Nanobody variants against Peptidase M52

The target is Peptidase M52, a hydrogen uptake protein from Spirochaetales, possibly as a single domain: MADDVIGANGAVYINMDEGLKRMMNNPKFFAKMLGKFKTDNATLLADAIAAVQAGDQEKAKMAIHTLKGIAANLSLTELYKQTLEAEAQIKAGSLSPETQDSIEKCFAETIILVTKVIEQYAG

The starting nanobody (VHH), numbered sequentially along the chain, is: QLQLVESGGGLVQAGGSMRLSCAASGSIPTVTHGWHRQAPGKQRELVAAIMPELIYYDDSVKGRFTISRDNTKNTVYLQMNSLKVEDTAVYYCARESAGPPGILYWGQGTQVTVSS

Backbone model:
């Protein structure tokens, strides 16, 4: 088994073995895609939450679905799990404060952990 | 059984364009499609890759090459523009299976030769 990246509460945040396999076993490719996630998608969760608050359900659904897809492609396992839950709630017309608080913390921690992986594979 | 067949290679003058195709026969869950190349005396290297939400280009080809896919034909393309002599290589398509452990499937390769 690959060395997973574990978050503060013991959850798997990044499945390293799966992530590298998705990137054709190329650490440079993986690091570049993680970097692209950081630079291009930093506000995507905030955008989804703002859209919920504005009652713009279609924008909220699109943003959370996109974040979920990126998390899946990059093997950001905990973020994927929490975007699944957030997406289900948004489709039902709401986002509970508990889910919002959890996914916001998860996203922030994901960014921190992704930055460490990028530094490890800097090339 | 998955089989990958490249086509579209050949001889082209510098500054020209060429489109490579990689058709798959058979069915396997796939997350990542890639194009690699191997120049004489060099190691095989990843040139471009495409996933459902993400696209990668090596810095040496960014802005000149475009990877795309046609899901209805189970085919992946590499459009190569503004070709340079240093792009001369055997180009291989590859596909990563979705299952653990991941398995890379390779085509047989197609020669691209860029003449000055």
């Amino acid at each position: 088994m690959a060395d997973d990246v574990i978050g503060a509460n013991g959850a798997v945040y990044i499945n390293m073995d799966e992530g590298l396999k998705r990137m054709m076993n190329n650490p440079k490719f993986f690091a570049k895609m993680l970097g692209k996630f950081k630079t291009d998608n930093a506000t995507l969760l905030a955008d989804a939450i703002a859209a919920v608050q504005a009652g713009d359900q279609e924008k909220a659904k699109m943003a959370i679905h996109t974040l979920k897809g990126i998390a899946a492609n990059l093997s950001l396992t905990e973020l994927y799990k929490q975007t699944l839950e957030a997406e289900a709630q948004i489709k039902a017309g709401s986002l509970s404060p508990e889910t919002q608080d959890s996914i916001e913390k998860c996203f922030a921690e994901t960014i921190i952990l992704v930055t460490k992986v990028i530094e490890q594979y800097a090339g | 059984q998955l089989q990958l067949v490249e086509s579209g290679g050949g001889l082209v003058q510098a500054g020209g364009s060429m489109r490579l195709s990689c058709a798959a026969s058979g069915s396997i869950p796939t997350v990542t499609h890639g194009w690699h190349r191997q120049a004489p005396g060099k190691q095989r290297e990843l040139v471009a890759a495409i996933m459902p939400e993400l696209i990668y280009y090596d810095d040496s080809v960014k802005g000149r090459f475009t990877i795309s896919r046609d899901n209805t034909k189970n085919t992946v393309y590499l459009q190569m523009n503004s070709l340079k002599v240093e792009d001369t290589a055997v180009y291989y398509c590859a596909r990563e299976s979705a299952g653990p452990p991941g398995i890379l499937y390779w085509g047989q390769g197609t020669q691209v030769t860029v003449s000055s």

All structures and binding effects here are computed predictions, not experimental measurements.

Once G102P is introduced into CDR3, the binder is predicted to hold the target more tightly. The glycine only grazes target K21, whereas the proline packs against E18, K21 and R22 on a target helix. The pose also shifts: binder L46 picks up target M24 and N26, binder M51 trades target N73 for F29, and binder V31 and E53 leave target R22 and G69, respectively. The ring probably helps by adding surface and stiffening the loop, though that is hard to separate from the shift. This design becomes the parent sequence.

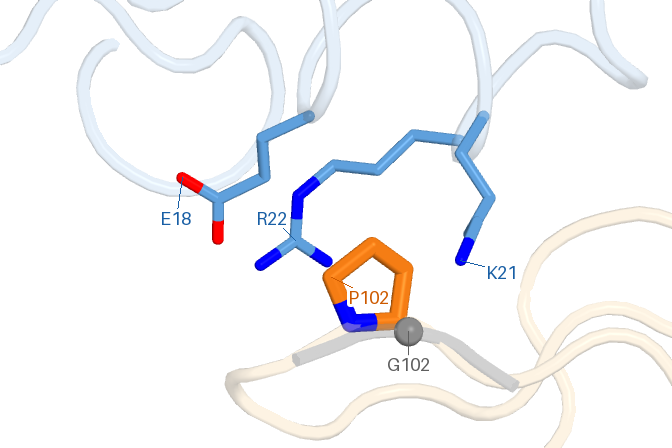
G102P beside target E18, K21 and R22, with the old binder laid onto the new pose, the old side chain gray, the new one orange and target residues blue. Dashes in these pictures mark polar contacts in a single prediction; the description keeps to bonds found in a majority of the models.

With I55T, in CDR2, the modelled interaction keeps about the strength of the parent sequence. The isoleucine has no steady partner, while the threonine hydrogen bonds through its backbone to target K32, and binder K62 no longer sits near that like charge. Both changes look favorable but apparently amount to little, and I55 stays.

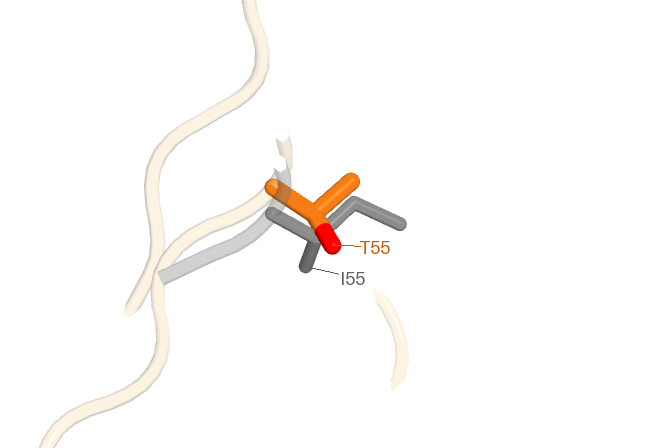
I55T, with no target residue near enough to be drawn.

The CDR3 mutation R95M is predicted to be affinity-reducing. Either side chain only brushes target M24, so the effect is probably indirect. Binder L46 comes off target M24, P102 comes off target E18, and E96 exchanges its salt bridge with target R22 for a hydrogen bond to that residue's backbone. The arginine may help position its neighbors, and it is retained.

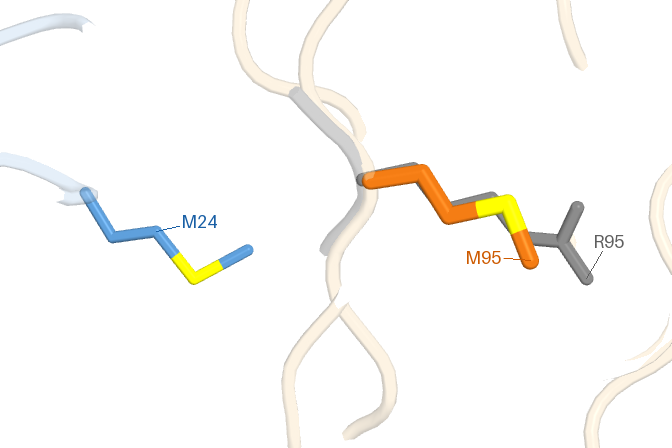
R95M next to target M24.

When Y56L is made in CDR2, the binder is expected to bind far more loosely than the parent sequence. The tyrosine lies against K28, F29 and K32 on a target helix. The variant cannot be placed reliably, so there are no new contacts to read, but a shorter, branched side chain plausibly fails to cover what a flat ring does. The mutation is dropped.

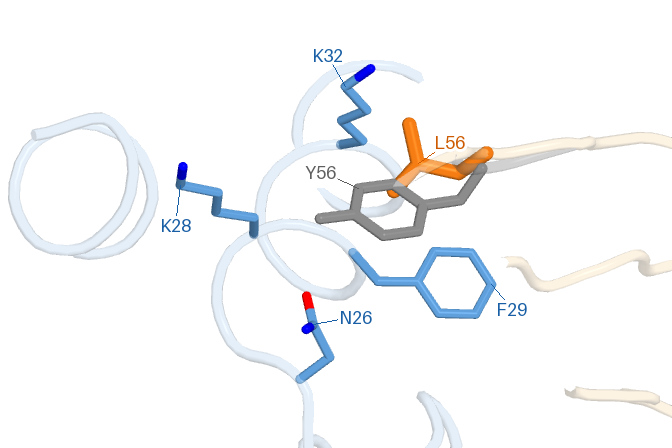
Y56L, with the variant laid onto the earlier design's pose, near target N26, K28, F29 and K32.

With L104Y, in CDR3, the computed interaction loses strength against the parent sequence. The leucine packs against target K21 and M24, and with tyrosine there the binding geometry is uncertain. A larger ring with a polar tip may fit this spot poorly, although that is only an inference. The leucine stays.

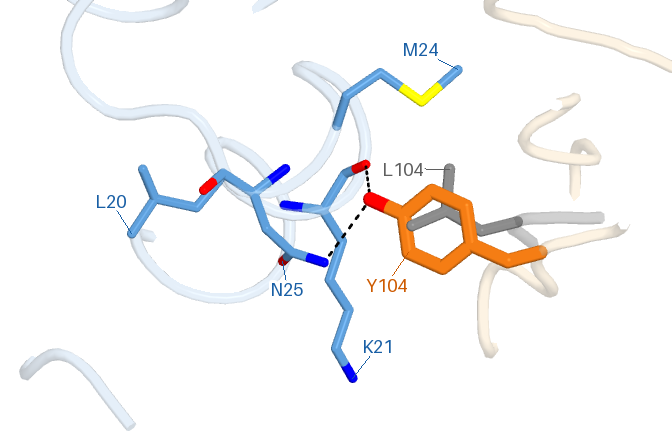
L104Y with target L20, K21, M24 and N25.

The prediction classes T32Q, in CDR1, as strongly affinity-reducing. The threonine sits against target M24 and F29, two nonpolar side chains, while the glutamine variant yields no trustworthy pose. I suspect that a long, polar amide is hard to accommodate where a compact residue has been packing. The parent sequence is unchanged.

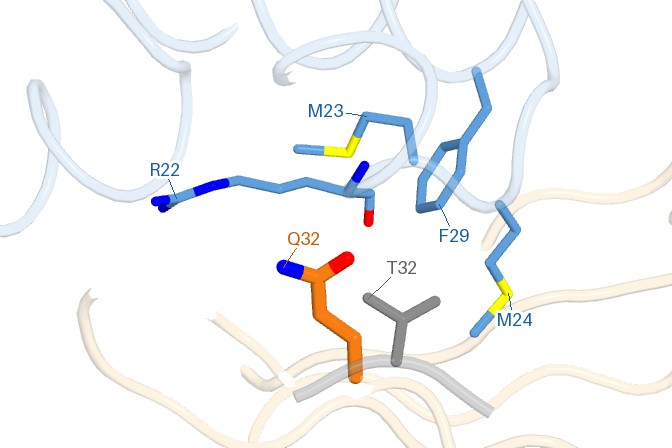
T32Q among target R22, M23, M24 and F29.

Once L104R is in place, the binder is predicted to bind more loosely. The arginine keeps the leucine's contact with target M24 and replaces the packing against K21 with hydrogen bonds to the K21 backbone and to N25. Elsewhere, binder I55 gains a backbone hydrogen bond to target K32, and E96 loses its salt bridge to target R22. A positive charge near target K21 and R22 may cost more than the new bonds return. Together with the tyrosine result, this suggests a preference for a medium aliphatic residue, and L104 is kept.

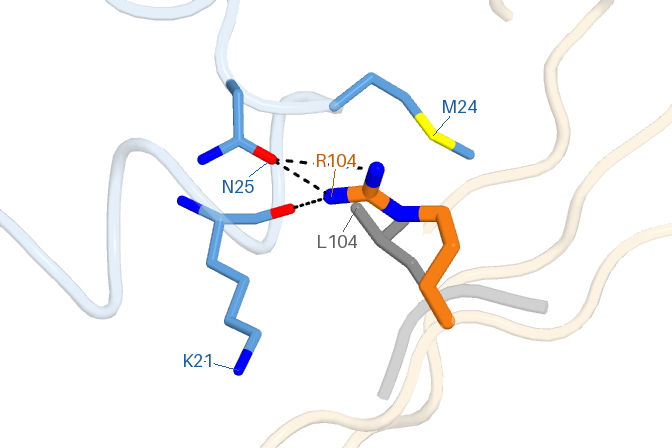
L104R with target K21, M24 and N25.

The modelled interaction of the T32S design is weaker than that of the parent sequence. Serine hydrogen bonds to the backbone of target R22 but lacks the threonine's packing against M24 and F29. The two residues differ by one methyl group, which therefore seems to do useful work. With serine apparently too small and glutamine too long or too polar, T32 remains.

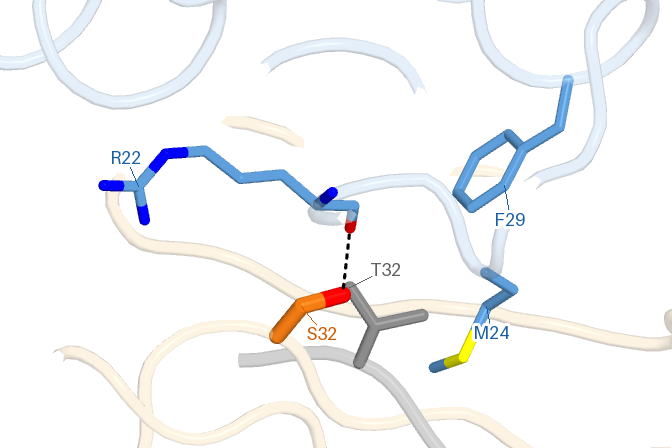
T32S with target R22, M24 and F29.

The CDR2 mutation L54D is computed to be affinity-enhancing. The leucine lies against target F29, K32 and M33; the aspartate keeps M33 and reaches K36, where it both packs and forms a salt bridge. Binder H36 gains a hydrogen bond to the backbone of target M24, the I55 backbone bonds to target K32, and binder K62 is no longer close to that lysine. An acid probably suits this lysine-rich helix well enough to outweigh the lost hydrophobic contact. L54D joins G102P in the parent sequence.

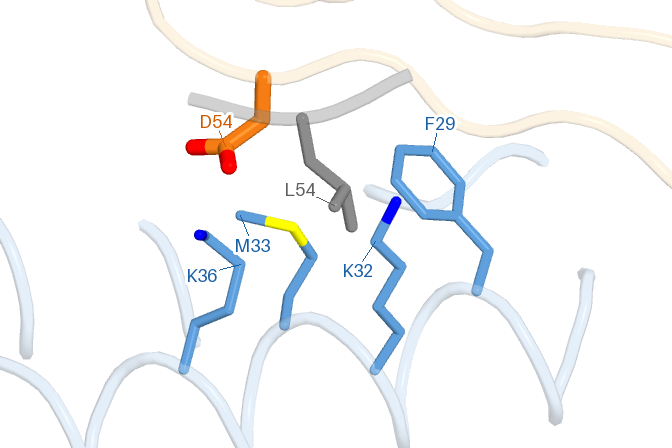
L54D beside target F29, K32, M33 and K36.

With H33S introduced in CDR1, the binder is expected to bind about as before. Histidine and serine both make only glancing contact with target M24. The neighboring binder residue T32 loses a hydrogen bond to the backbone of target R22 at no evident cost, so that bond may matter less than the threonine's packing. The mutation is not carried forward.

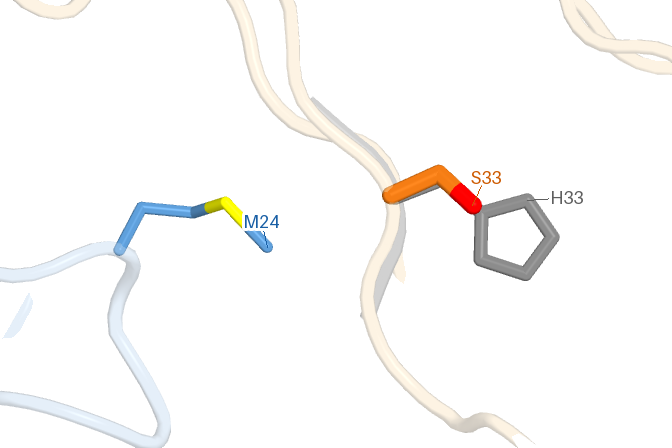
H33S next to target M24.

With E96A, in CDR3, the predicted interaction gains strength over the parent sequence. The glutamate both packs against target R22 and forms a salt bridge with it. Alanine keeps only the packing, while binder V31 now settles against target R22 and N73. A carboxylate must shed water to enter an interface, and this salt bridge may not repay that cost; the smaller residue may also let CDR1 approach more closely. E96A is carried into the parent sequence.

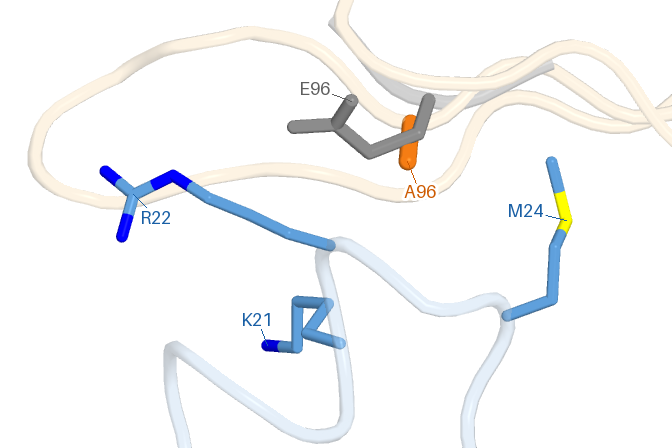
E96A with target K21, R22 and M24.

H33A comes out of the prediction as affinity-reducing. Alanine, like histidine, hardly reaches target M24, and the only contact lost is between binder V31 and target N73. Serine is tolerated here in the previous parent sequence, so smaller size alone is an unlikely cause, and the contacts do not fully explain the difference. H33 stays.

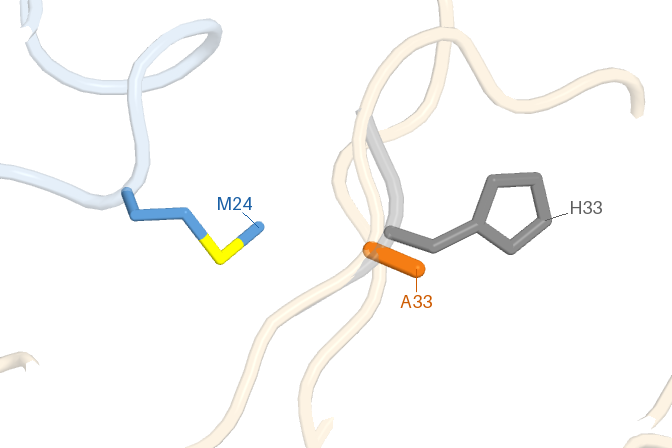
H33A next to target M24.

When I55T is made again, now alongside D54 and A96, the binder is predicted to bind much like the parent sequence. Isoleucine and threonine make the same backbone hydrogen bond to target K32. A main-chain contact need not depend on the side chain, which would fit both results at this position. The isoleucine is left in place.

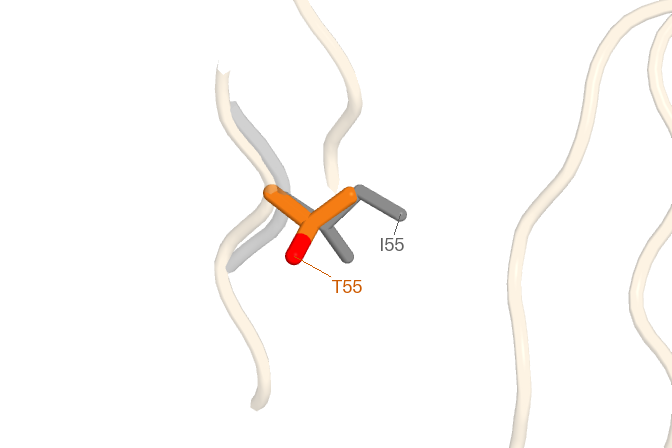
I55T, with no target residue within drawing distance.

The computed interaction of the P52G design holds roughly the strength of the parent sequence. Neither residue at this CDR2 position has a lasting contact with the target. Next door, binder M51 exchanges target F29 for N73, perhaps because glycine frees the loop, but the trade seems about even. P52 is retained.

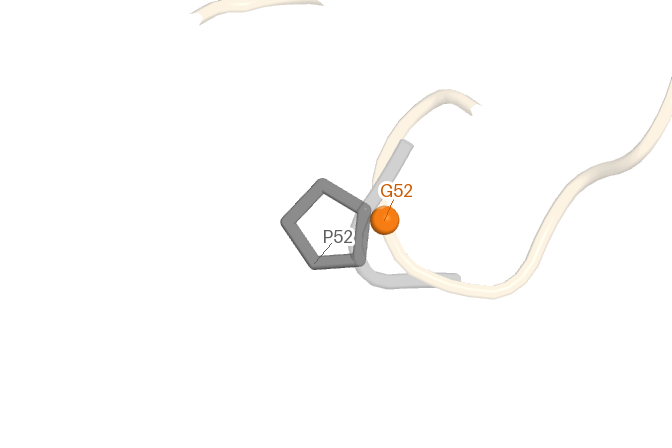
P52G, with no target residue close enough to show.

Y56F is predicted to be affinity-neutral. Phenylalanine keeps the tyrosine's packing against target K28 and F29 and adds N26. Set beside the large loss with leucine, this suggests that the aromatic ring matters and the hydroxyl is dispensable. The parent sequence keeps its tyrosine.

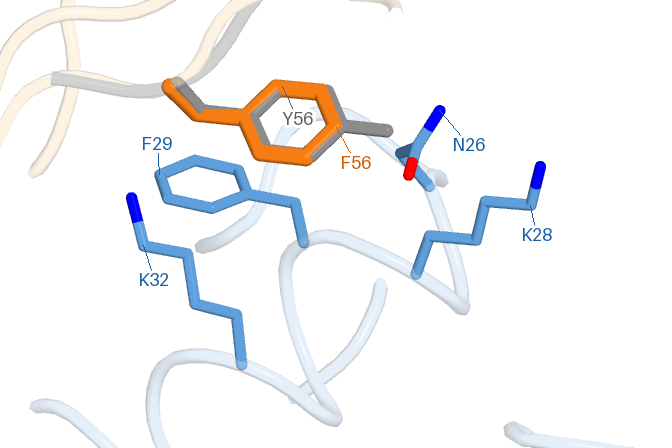
Y56F beside target N26, K28, F29 and K32.

Once G34A is placed in CDR1, modelled binding stays about where it was. The new methyl group turns a marginal contact with target M24 into real packing, while binder Y56 gains target K32 and L104 gains target N25. In return, binder H36 loses its hydrogen bond to the M24 backbone, L46 leaves M24, and T32 leaves target F29. The gains and losses appear to cancel, and G34 stays.

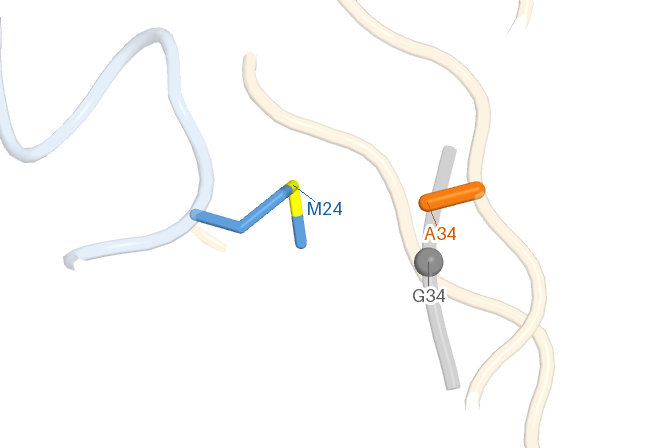
G34A next to target M24.

With A49L, in CDR2, the predicted interaction loses a great deal of strength against the parent sequence. Alanine touches only target F29, whereas leucine reaches M23 and M24 as well. However, binder T32 loses its packing against both M24 and F29, and H36 loses its hydrogen bond to the M24 backbone. The leucine seems to make its contacts by crowding out better-fitting neighbors, and it is not kept.

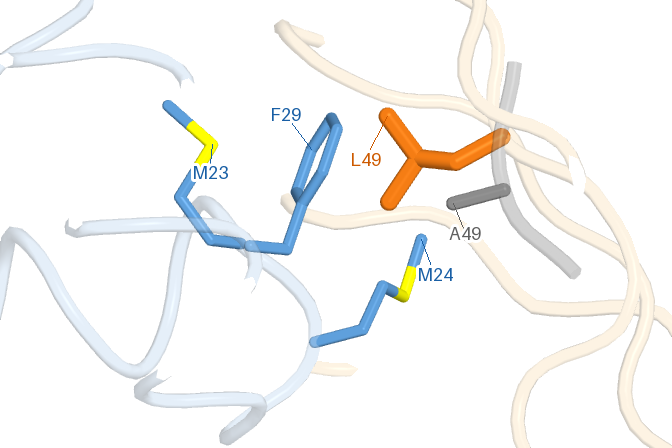
A49L among target M23, M24 and F29.

The D54M mutation is computed to be affinity-reducing. Methionine adds target F29 and K32 to the aspartate's contacts with M33 and K36, but cannot form the salt bridge. Binder E53 and Y56 gain packing against target M33 and K32, respectively, while the hydrogen bonds from binder H36 and I55 disappear and K62 again lies near the like charge of target K32. Both hydrophobic residues seen here fall short of aspartate, which argues that charge matters more than extra packing at this position. D54 stays.

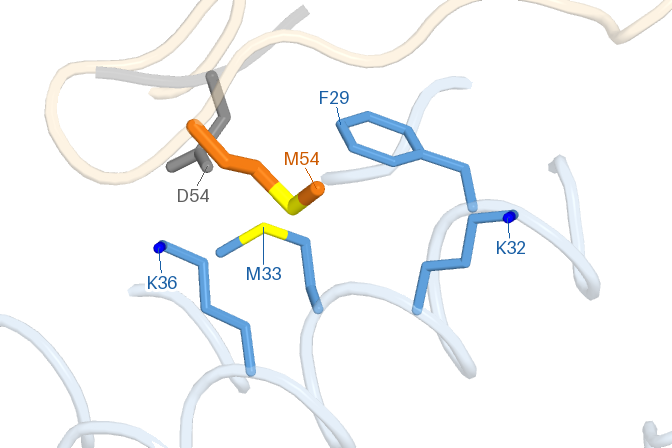
D54M beside target F29, K32, M33 and K36.

The best design overall carries G102P, L54D and E96A, has a confidently modelled interface, and is predicted to bind far better than the starting nanobody: QLQLVESGGGLVQAGGSMRLSCAASGSIPTVTHGWHRQAPGKQRELVAAIMPEDIYYDDSVKGRFTISRDNTKNTVYLQMNSLKVEDTAVYYCARASAGPPPILYWGQGTQVTVSS

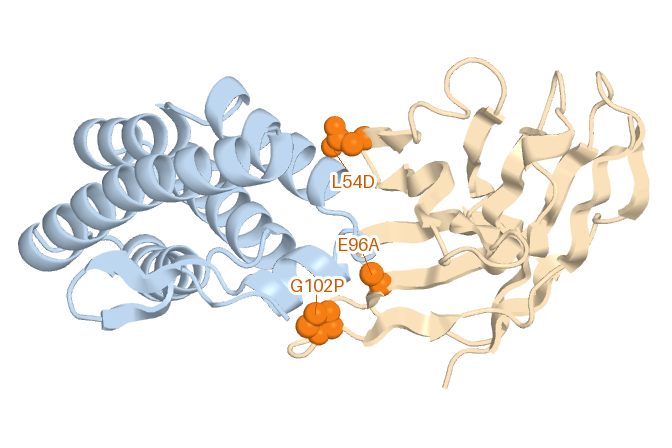
The whole final complex, with the target pale blue, the binder pale orange and the side chains that differ from the start as orange spheres.

What the predictions favor against this target is, first, a close fit around its M24 and F29, supplied by binder T32, H36, L46, A49, M51, Y56, A94 and L104. Among the residues tried, that means threonine at 32, a small side chain at 49, an aromatic ring at 56 and leucine at 104. Along the target helix bearing K32 and K36, they favor aspartate at binder position 54, paired with K36. Against target E18, K21 and R22, they favor compact, uncharged packing from proline at 102 and alanine at 96, even at the price of a salt bridge.

They disfavor extra bulk at binder positions 32, 49 and 104, trimming T32 to serine, removing the ring at 56, and a hydrophobic residue at 54. R95M and H33A are also best avoided, even though those positions scarcely meet the target, while the mutations tried at 34, 52 and 55 make little difference. An added contact is worth having only if it outweighs what it disturbs, particularly around target M24 and F29.